Q: The target is a bacterial DUF5085 domain-containing protein.

Target sequence: MKIQYKALSLLNLISITQIVKKEDWLLPAIALRNQVVHNGIYAVGPVLFKYQPLENEPEYGEYTYSVPVNERVKLGENSAYEYVDGLIIEEALSVRFNDEDGGIEEAYNLIHEFAEQHHIKLDNGFYHVCLDVYGDMWLDIYAPIIEVGETIK

Starting minibinder: GLRIREDNFRTDKGSFDLVVIVRVRRKRATAYLVDLMDDIDDPPKLLGKVSGPAEEMTDPEFLAEYSARVIQ

This is the structural model for those sequences.
């Protein structure tokens, strides 16, 4: 895994935030993408999710799953989903992670170590763009940068 | 890897638009049976989850039998 500086810009998102057992993180991502297609909504990009750890609940995390679609979708008043105009991350530390390579925590630790060494302050949470490469699941992981350079811890 | 199978099932209790999502990691896999729900406003519903050897969890005959058992 190699750290890179990247940006992420997505528009027209159908989004939902859930508390999910960490071992099952992939399920709601894939289910959402399939539901969007099943309802005749045109997805224009890969499904993605934001992960944030929970205090005192090591088996669970707060996951925000999103699918970029071609235009604003009308949602019911009581919809579990939210329409979001955009997700803009102007600068992030990024790694590409293969789901079959073991623990995703190693990728997070690598990002944090790099940020510590380079005096980079990161935002909370990690964003993951889910890529299907001939049946292999890859994640592009983004950690948004808040500050760079001479800023002290 | 990831494998996805979509089916429409009809039972005495109604019609289901189901997807089976199988996440394979090395020699193990987890199969999820999910109702996609007819309304975009309702999030997909997990009906069942089973883990085991990848060869079994990706077997179409096993998955058909498992799905039928869960939705009965």
């Amino acid at each position: 895994m190699k750290i890179q500086y990247k940006a992420l810009s997505l528009l027209n998102l159908i989004s939902i935030t859930q508390i999910v057992k960490k071992e099952d993180w992939l399920l709601p991502a894939i289910a959402l993408r399939n539901q969007v297609v099943h309802n005749g909504i045109y997805a224009v990009g890969p499904v993605l999710f934001k992960y944030q750890p929970l205090e005192n609940e090591p088996e669970y995390g707060e996951y925000t799953y999103s699918v970029p679609v071609n235009e604003r979708v009308k949602l019911g008043e009581n919809s579990a989903y939210e329409y979001v105009d955009g997700l803009i991350i102007e600068e992030a530390l990024s790694v590409r992670f293969n789901d079959e390579d073991g623990g995703i925590e190693e990728a997070y630790n690598l990002i944090h170590e790099f940020a510590e060494q380079h005096h980079i302050k990161l935002d909370n949470g990690f964003y993951h763009v889910c890529l299907d490469v001939y049946g292999d699941m890859w994640l592009d992981i983004y950690a948004p940068i808040i500050e760079v350079g001479e800023t002290i811890k | 890897g990831l494998r996805i199978r979509e089916d429409n099932f009809r039972t005495d209790k109604g019609s289901f638009d189901l997807v089976v999502i199988v996440r394979v990691r090395r020699k193990r896999a987890t199969a999820y049976l999910v109702d996609l729900m007819d309304d975009i406003d309702d999030p997909p519903k997990l009906l069942g989850k089973v883990s085991g050897p990848a060869e079994e969890m990706t077997d179409p005959e096993f998955l058909a039998e498992y799905s039928a058992r869960v939705i009965q």

All structures and rankings here are computed predictions, not measurements of binding.

In the binder's loop, L36 rests against target N34, Q35 and H38, while D41 hydrogen-bonds to target G76, S79 and A80. What do L36T and D41I do?

A: The variant ranks far worse, with no reliable placement on the target. Threonine offers less nonpolar surface and isoleucine cannot make side-chain hydrogen bonds, so either mutation could be responsible.

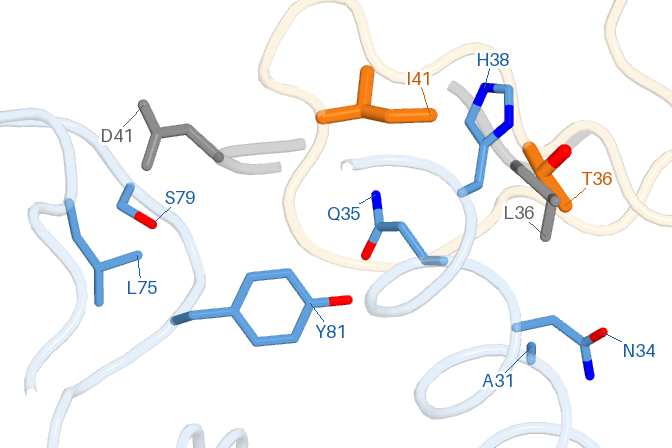
L36T and D41I on the parent's pose near target Q35, H38 and S79, with old side chains gray, new ones orange and target residues blue. The close-ups each come from a single predicted structure, whose polar contacts are dashed; only those that persist from model to model count as bonds in the text.

Q: What about D41N alone, at that contact with target G76, S79 and A80?

A: It also ranks far worse, and its binding mode is uncertain. Asparagine keeps a similar shape and can still hydrogen-bond, so the contacts offer no clear explanation.

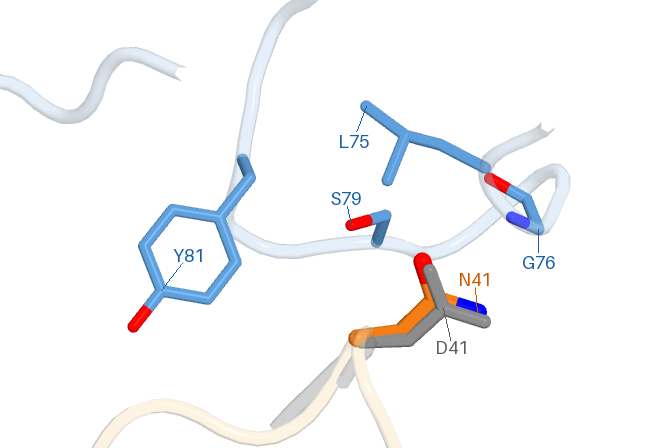
D41N overlaid on the parent's pose beside target G76 and S79.

Q: Binder E6 grazes target N34, I40 sits against target Q35, V36, N39 and I41, and P43 meets target I16 and A80. How do E6H, I40Y and P43H fare?

A: Far worse than the parent. No dependable complex emerges. Larger rings may crowd the loop's contact surface, but no single mutation can be blamed.

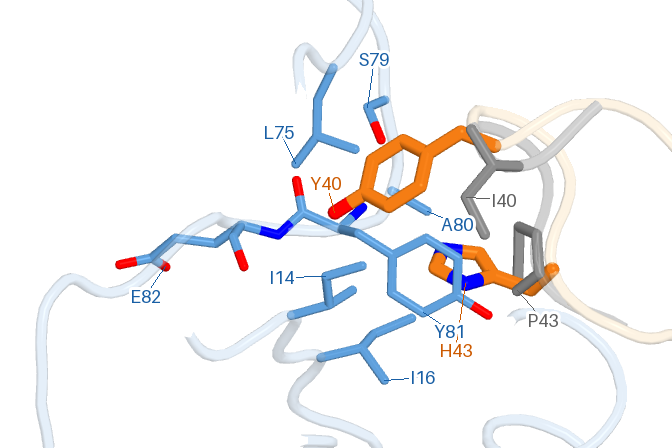
I40Y and P43H on the parent's pose near target I16, L75 and A80.

Q: And R26V, L36F and P43R? Binder R26 only brushes target E100, while L36 lies on the target helix around Q35 and P43 on target I16 and A80.

A: This combination ranks far worse and cannot be placed reliably. Extra bulk or the loss of proline's rigidity might distort the loop.

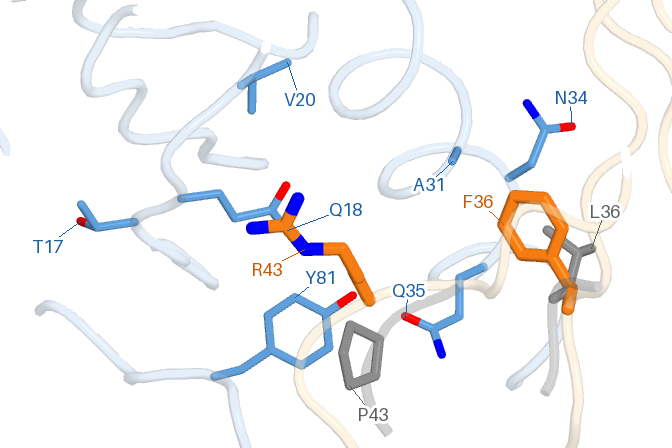
L36F and P43R on the parent's pose near target N34, Q35 and Y81.

Q: Binder E6 lightly touches target N34, and M37 skims target Q35, H38 and N39. What happens with E6Q and M37Q?

A: The variant ranks better and becomes the parent. Binder Q6 still makes only glancing contact, but the Q37 backbone hydrogen-bonds to target Q35 and N39, and V19 meets target N34. Binder L36 loses its backbone bond to target Q35, and P43 leaves target I16. The loop may settle more favorably, though neither mutation is isolated.

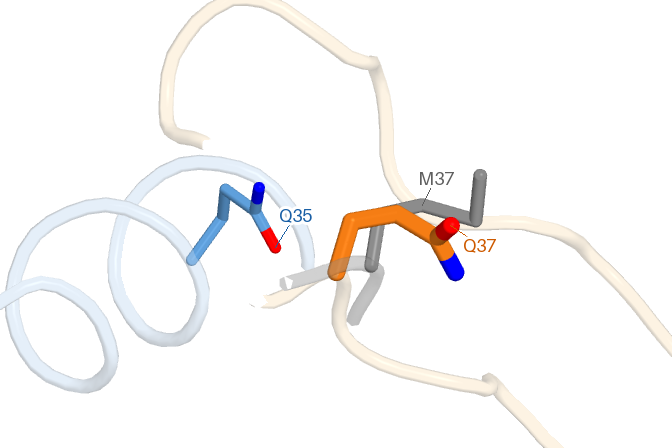
M37Q beside target Q35.

Q: Binder I4 leans on target I30, and D38 hydrogen-bonds to target H38. What about I4W with D38Y?

A: The ranking is far worse, and the docking is uncertain. One or both aromatic side chains may be too large for these sites.

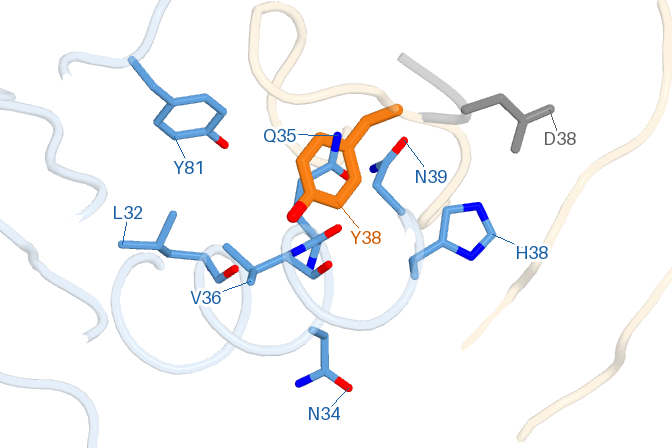
D38Y on the parent's pose near target H38 and N39.

Q: How about D17L, R23D and D42K? Binder D17 lies against target H38. R23 contacts target E23, W25 and L26 and forms a salt bridge with target D99, while D42 bonds through its backbone to target Q35.

A: Together they rank better, and all are carried forward. Binder L17 packs against target A31 and N34, K42 keeps the backbone bond, and D23 sits near the like-charged target D99. The binder's first strand shifts: L2 pairs with the backbone of target M137 instead of G135, and R3 gains a hydrogen bond to target Y134 and a salt bridge with target D136. The new packing and pairing may outweigh the repulsion.

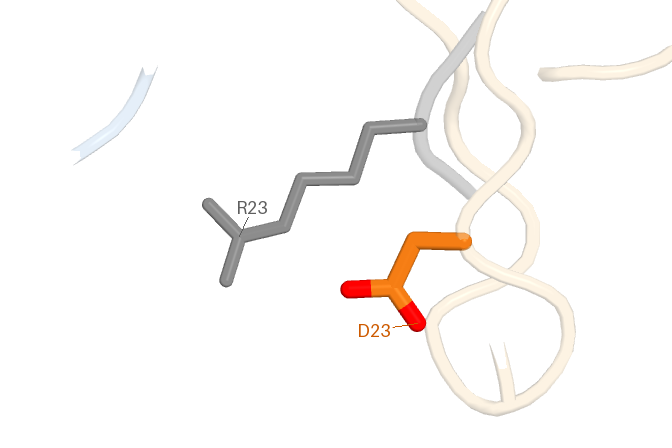
R23D, with the previous binder laid onto the new pose.

Q: What does R3K do, given that binder R3 contacts target Y134, G135 and D136?

A: It ranks about the same, so the parent keeps arginine. Lysine loses the bond to the target Y134 backbone but retains the salt bridge with target D136, suggesting that either positive side chain serves.

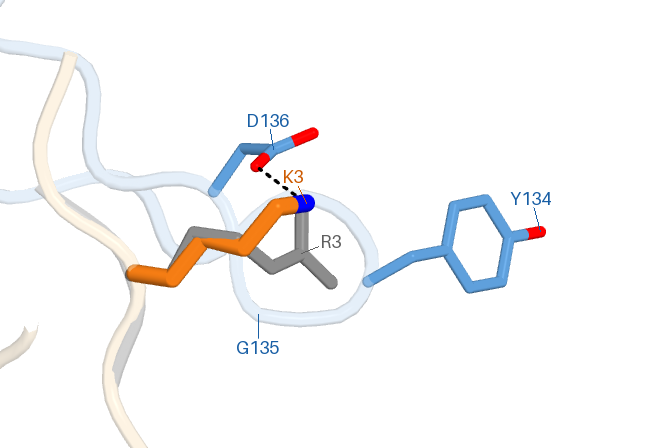
R3K beside target Y134, G135 and D136.

Q: Binder S15 just reaches target H38, I21 rests on target L26, and D41 still bonds to target G76, S79 and A80. What about S15D, I21R and D41N?

A: That variant ranks worse. Binder D15 hydrogen-bonds to target H38 as D38 lets go of it, R21 adds a bond to the target E23 backbone, and N41 keeps aspartate's contacts. A charge beside nonpolar target L26 may be costly, though D41N was also unfavorable alone.

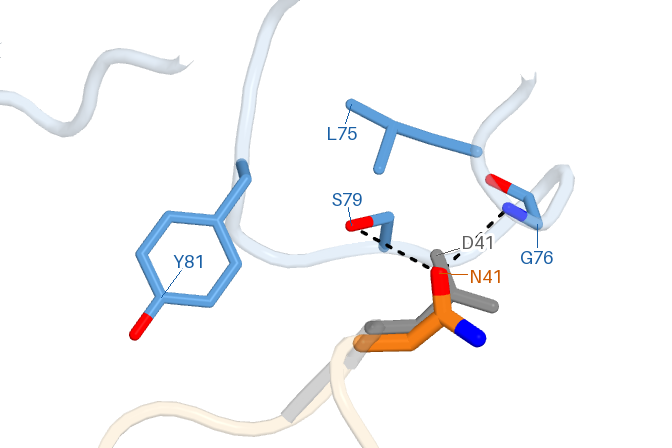
D41N near target L75, G76, S79 and Y81.

Q: And G1K, L2V and V19Y? Binder G1 brushes target N98 and D99, L2 pairs with the target M137 backbone, and V19 sits on target L27 and I30.

A: These rank far worse. Binder K1 forms a salt bridge with target D136 and Y19 extends to target L26, but V2 loses the backbone pairing, and I4 and I21 come away from target I30 and L26. Disturbed strand pairing and packing plausibly cost more than the additions return.

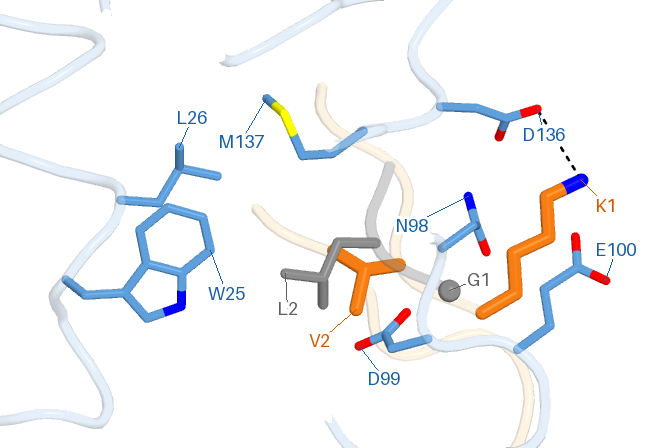
L2V and G1K near target E100, D136 and M137.

Q: Binder V34 touches target L27. Does V34T matter?

A: The ranking is essentially unchanged, and the parent stays. Threonine hardly reaches target L27, while binder L17 picks up target I30. The valine contact appears dispensable.

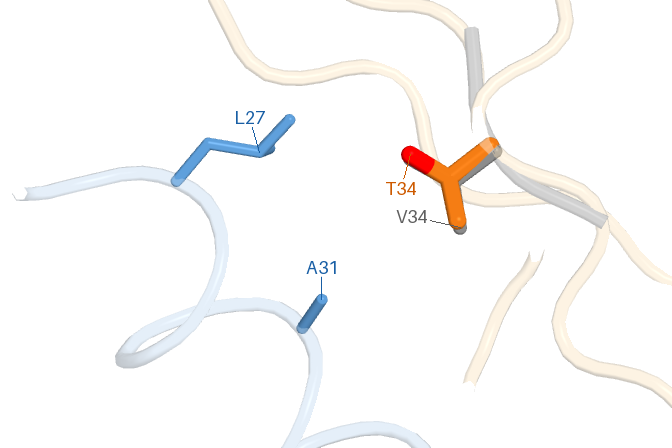
V34T beside target L27 and A31.

Q: Binder L17 meets target A31 and N34, D38 bonds to target H38, and P44 lies on target A31 and Q35. How do L17W, D38N and P44L do?

A: Worse than the parent. Binder W17 adds contact with target L27 and I30, and N38 and L44 keep the old partners. However, R3 loses its bond to target Y134, and I4 loses backbone pairing with target G135 and packing against M137. Added bulk may displace the first strand.

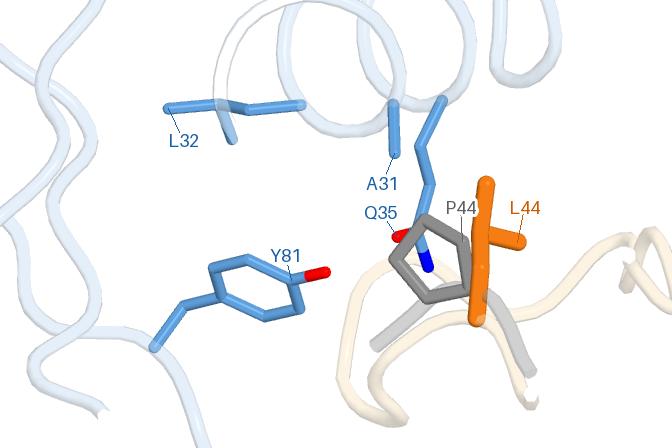
P44L near target A31, L32 and Q35.

Q: What about I21L, against target L26, together with D41R, at target G76, S79 and A80?

A: The pair ranks about level with the parent and is not kept. Binder L21 still meets target L26. R41 loses the hydrogen bonds to target G76 and S79 but keeps packing against S79 and backbone pairing with A80. In this parent, a negative charge at binder position 41 seems unnecessary.

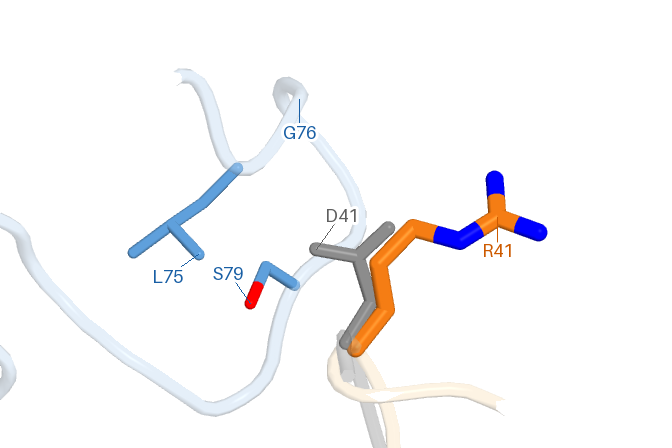
D41R beside target L75, G76 and S79.

Q: And lengthening that same aspartate with D41E?

A: Again the ranking holds steady, and D41 stays. Glutamate loses the hydrogen bond to target S79, keeps those to G76 and A80, and adds packing against target L75 and G76. These changes may roughly cancel.

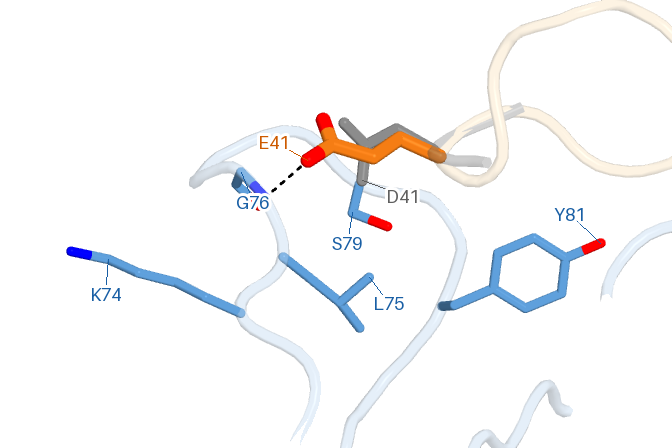
D41E near target L75, G76 and S79.

Q: Binder Y32 hydrogen-bonds to target D24 and touches L27, I40 nestles against target Q35, V36, N39 and I41, and P44 meets target A31 and Q35. What follows from Y32F, I40W and P44I?

A: A worse ranking. Binder F32 lacks the hydroxyl that bonded to target D24, W40 shifts toward target I14, L75 and Y81, and I44 adds target L32. Binder D39 and D41 lose their bonds to target Q35 and G76, respectively. The missing hydroxyl or a displaced loop could account for the drop.

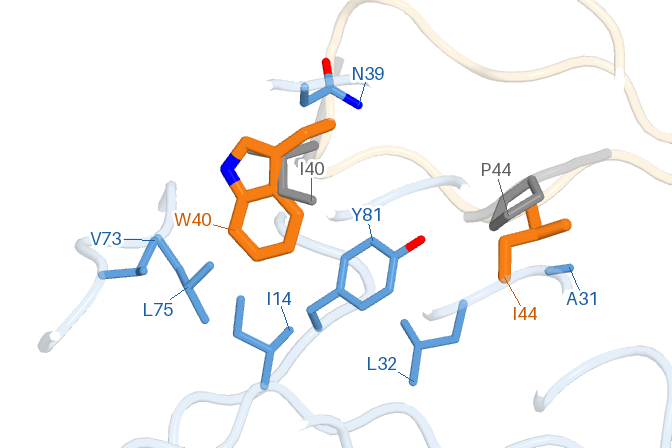
I40W and P44I near target I14, A31, L75 and Y81.

Q: Suppose L17D reverses the earlier mutation at target A31 and N34, with D41N at target G76, S79 and A80?

A: The variant ranks worse. Binder D17 hydrogen-bonds to target N34 but loses A31, while N41 preserves the existing contacts. Lost nonpolar packing is a plausible cause, but it cannot be separated from D41N.

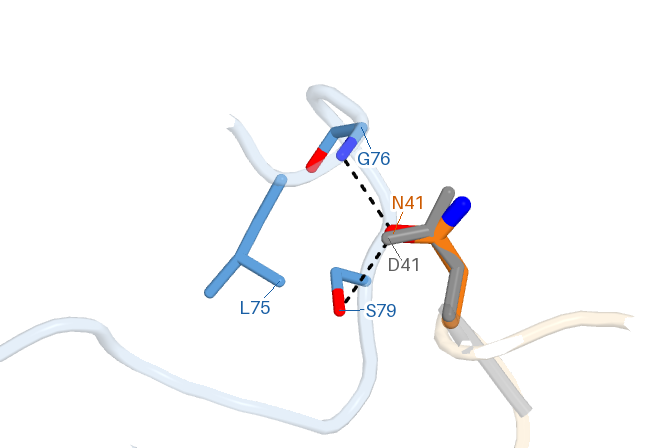
D41N beside target L75, G76 and S79.

Q: Binder D35, on the third strand, has no stable contact with the target. What does D35Q do?

A: It ranks better and is kept. The new glutamine has no stable contact either, but binder Q6 now meets target I30, and the backbones of Q37 and I40 bond to target Q35 and N39, respectively. The effect is probably indirect: removing a charge beside the binder's acidic loop may help it settle.

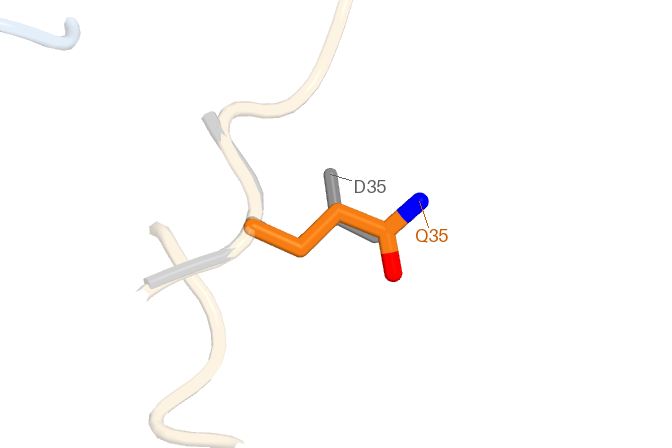
D35Q on the binder, with no target residue close enough to be drawn.

Q: Which design is best overall?

A: The one carrying E6Q, D17L, R23D, D35Q, M37Q and D42K. It ranks far better than the start, with a confidently predicted interface.

Its sequence: GLRIRQDNFRTDKGSFLLVVIVDVRRKRATAYLVQLQDDIDKPPKLLGKVSGPAEEMTDPEFLAEYSARVIQ

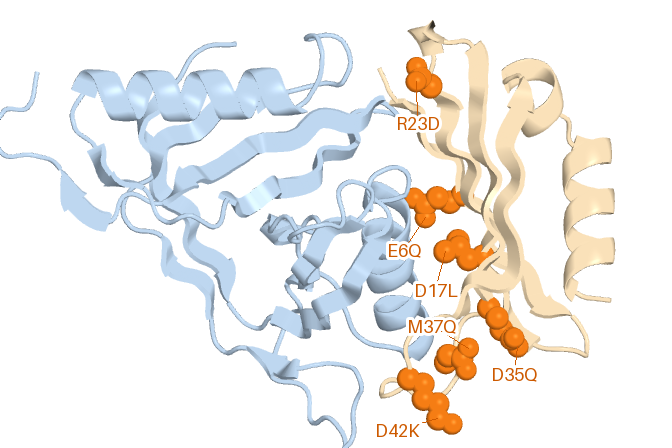
The final complex, with the target pale blue, the binder pale orange and side chains that differ from the start as orange spheres.

Q: What does this target want from a binder?

A: The predictions favor medium-sized nonpolar side chains over target L26, L27 and I30, supplied by binder I4, V19, I21 and L46, with L17 nearby on target N34. At the edge of this patch, binder Y32 offers a hydroxyl to target D24, and K49 a positive charge to target E23 and D24.

They also favor backbone pairing of binder L2 and I4 with target M137 and G135, and arginine or lysine at binder position 3 facing target D136.

The binder loop from 36 to 44 contributes backbone hydrogen bonds to target Q35, N39 and A80, with packing from L36, I40, P43 and P44. Glutamine is preferred to aspartate just before it, at position 35. Binder position 41 accepts aspartate, glutamate and apparently arginine, yet every variant with asparagine there ranks worse.

The predictions argue against disturbing the first strand, replacing the loop prolines, or putting large aromatics at binder positions 4, 17, 19, 36, 38 and 40. Those warnings come from combined mutations, so each is less certain on its own.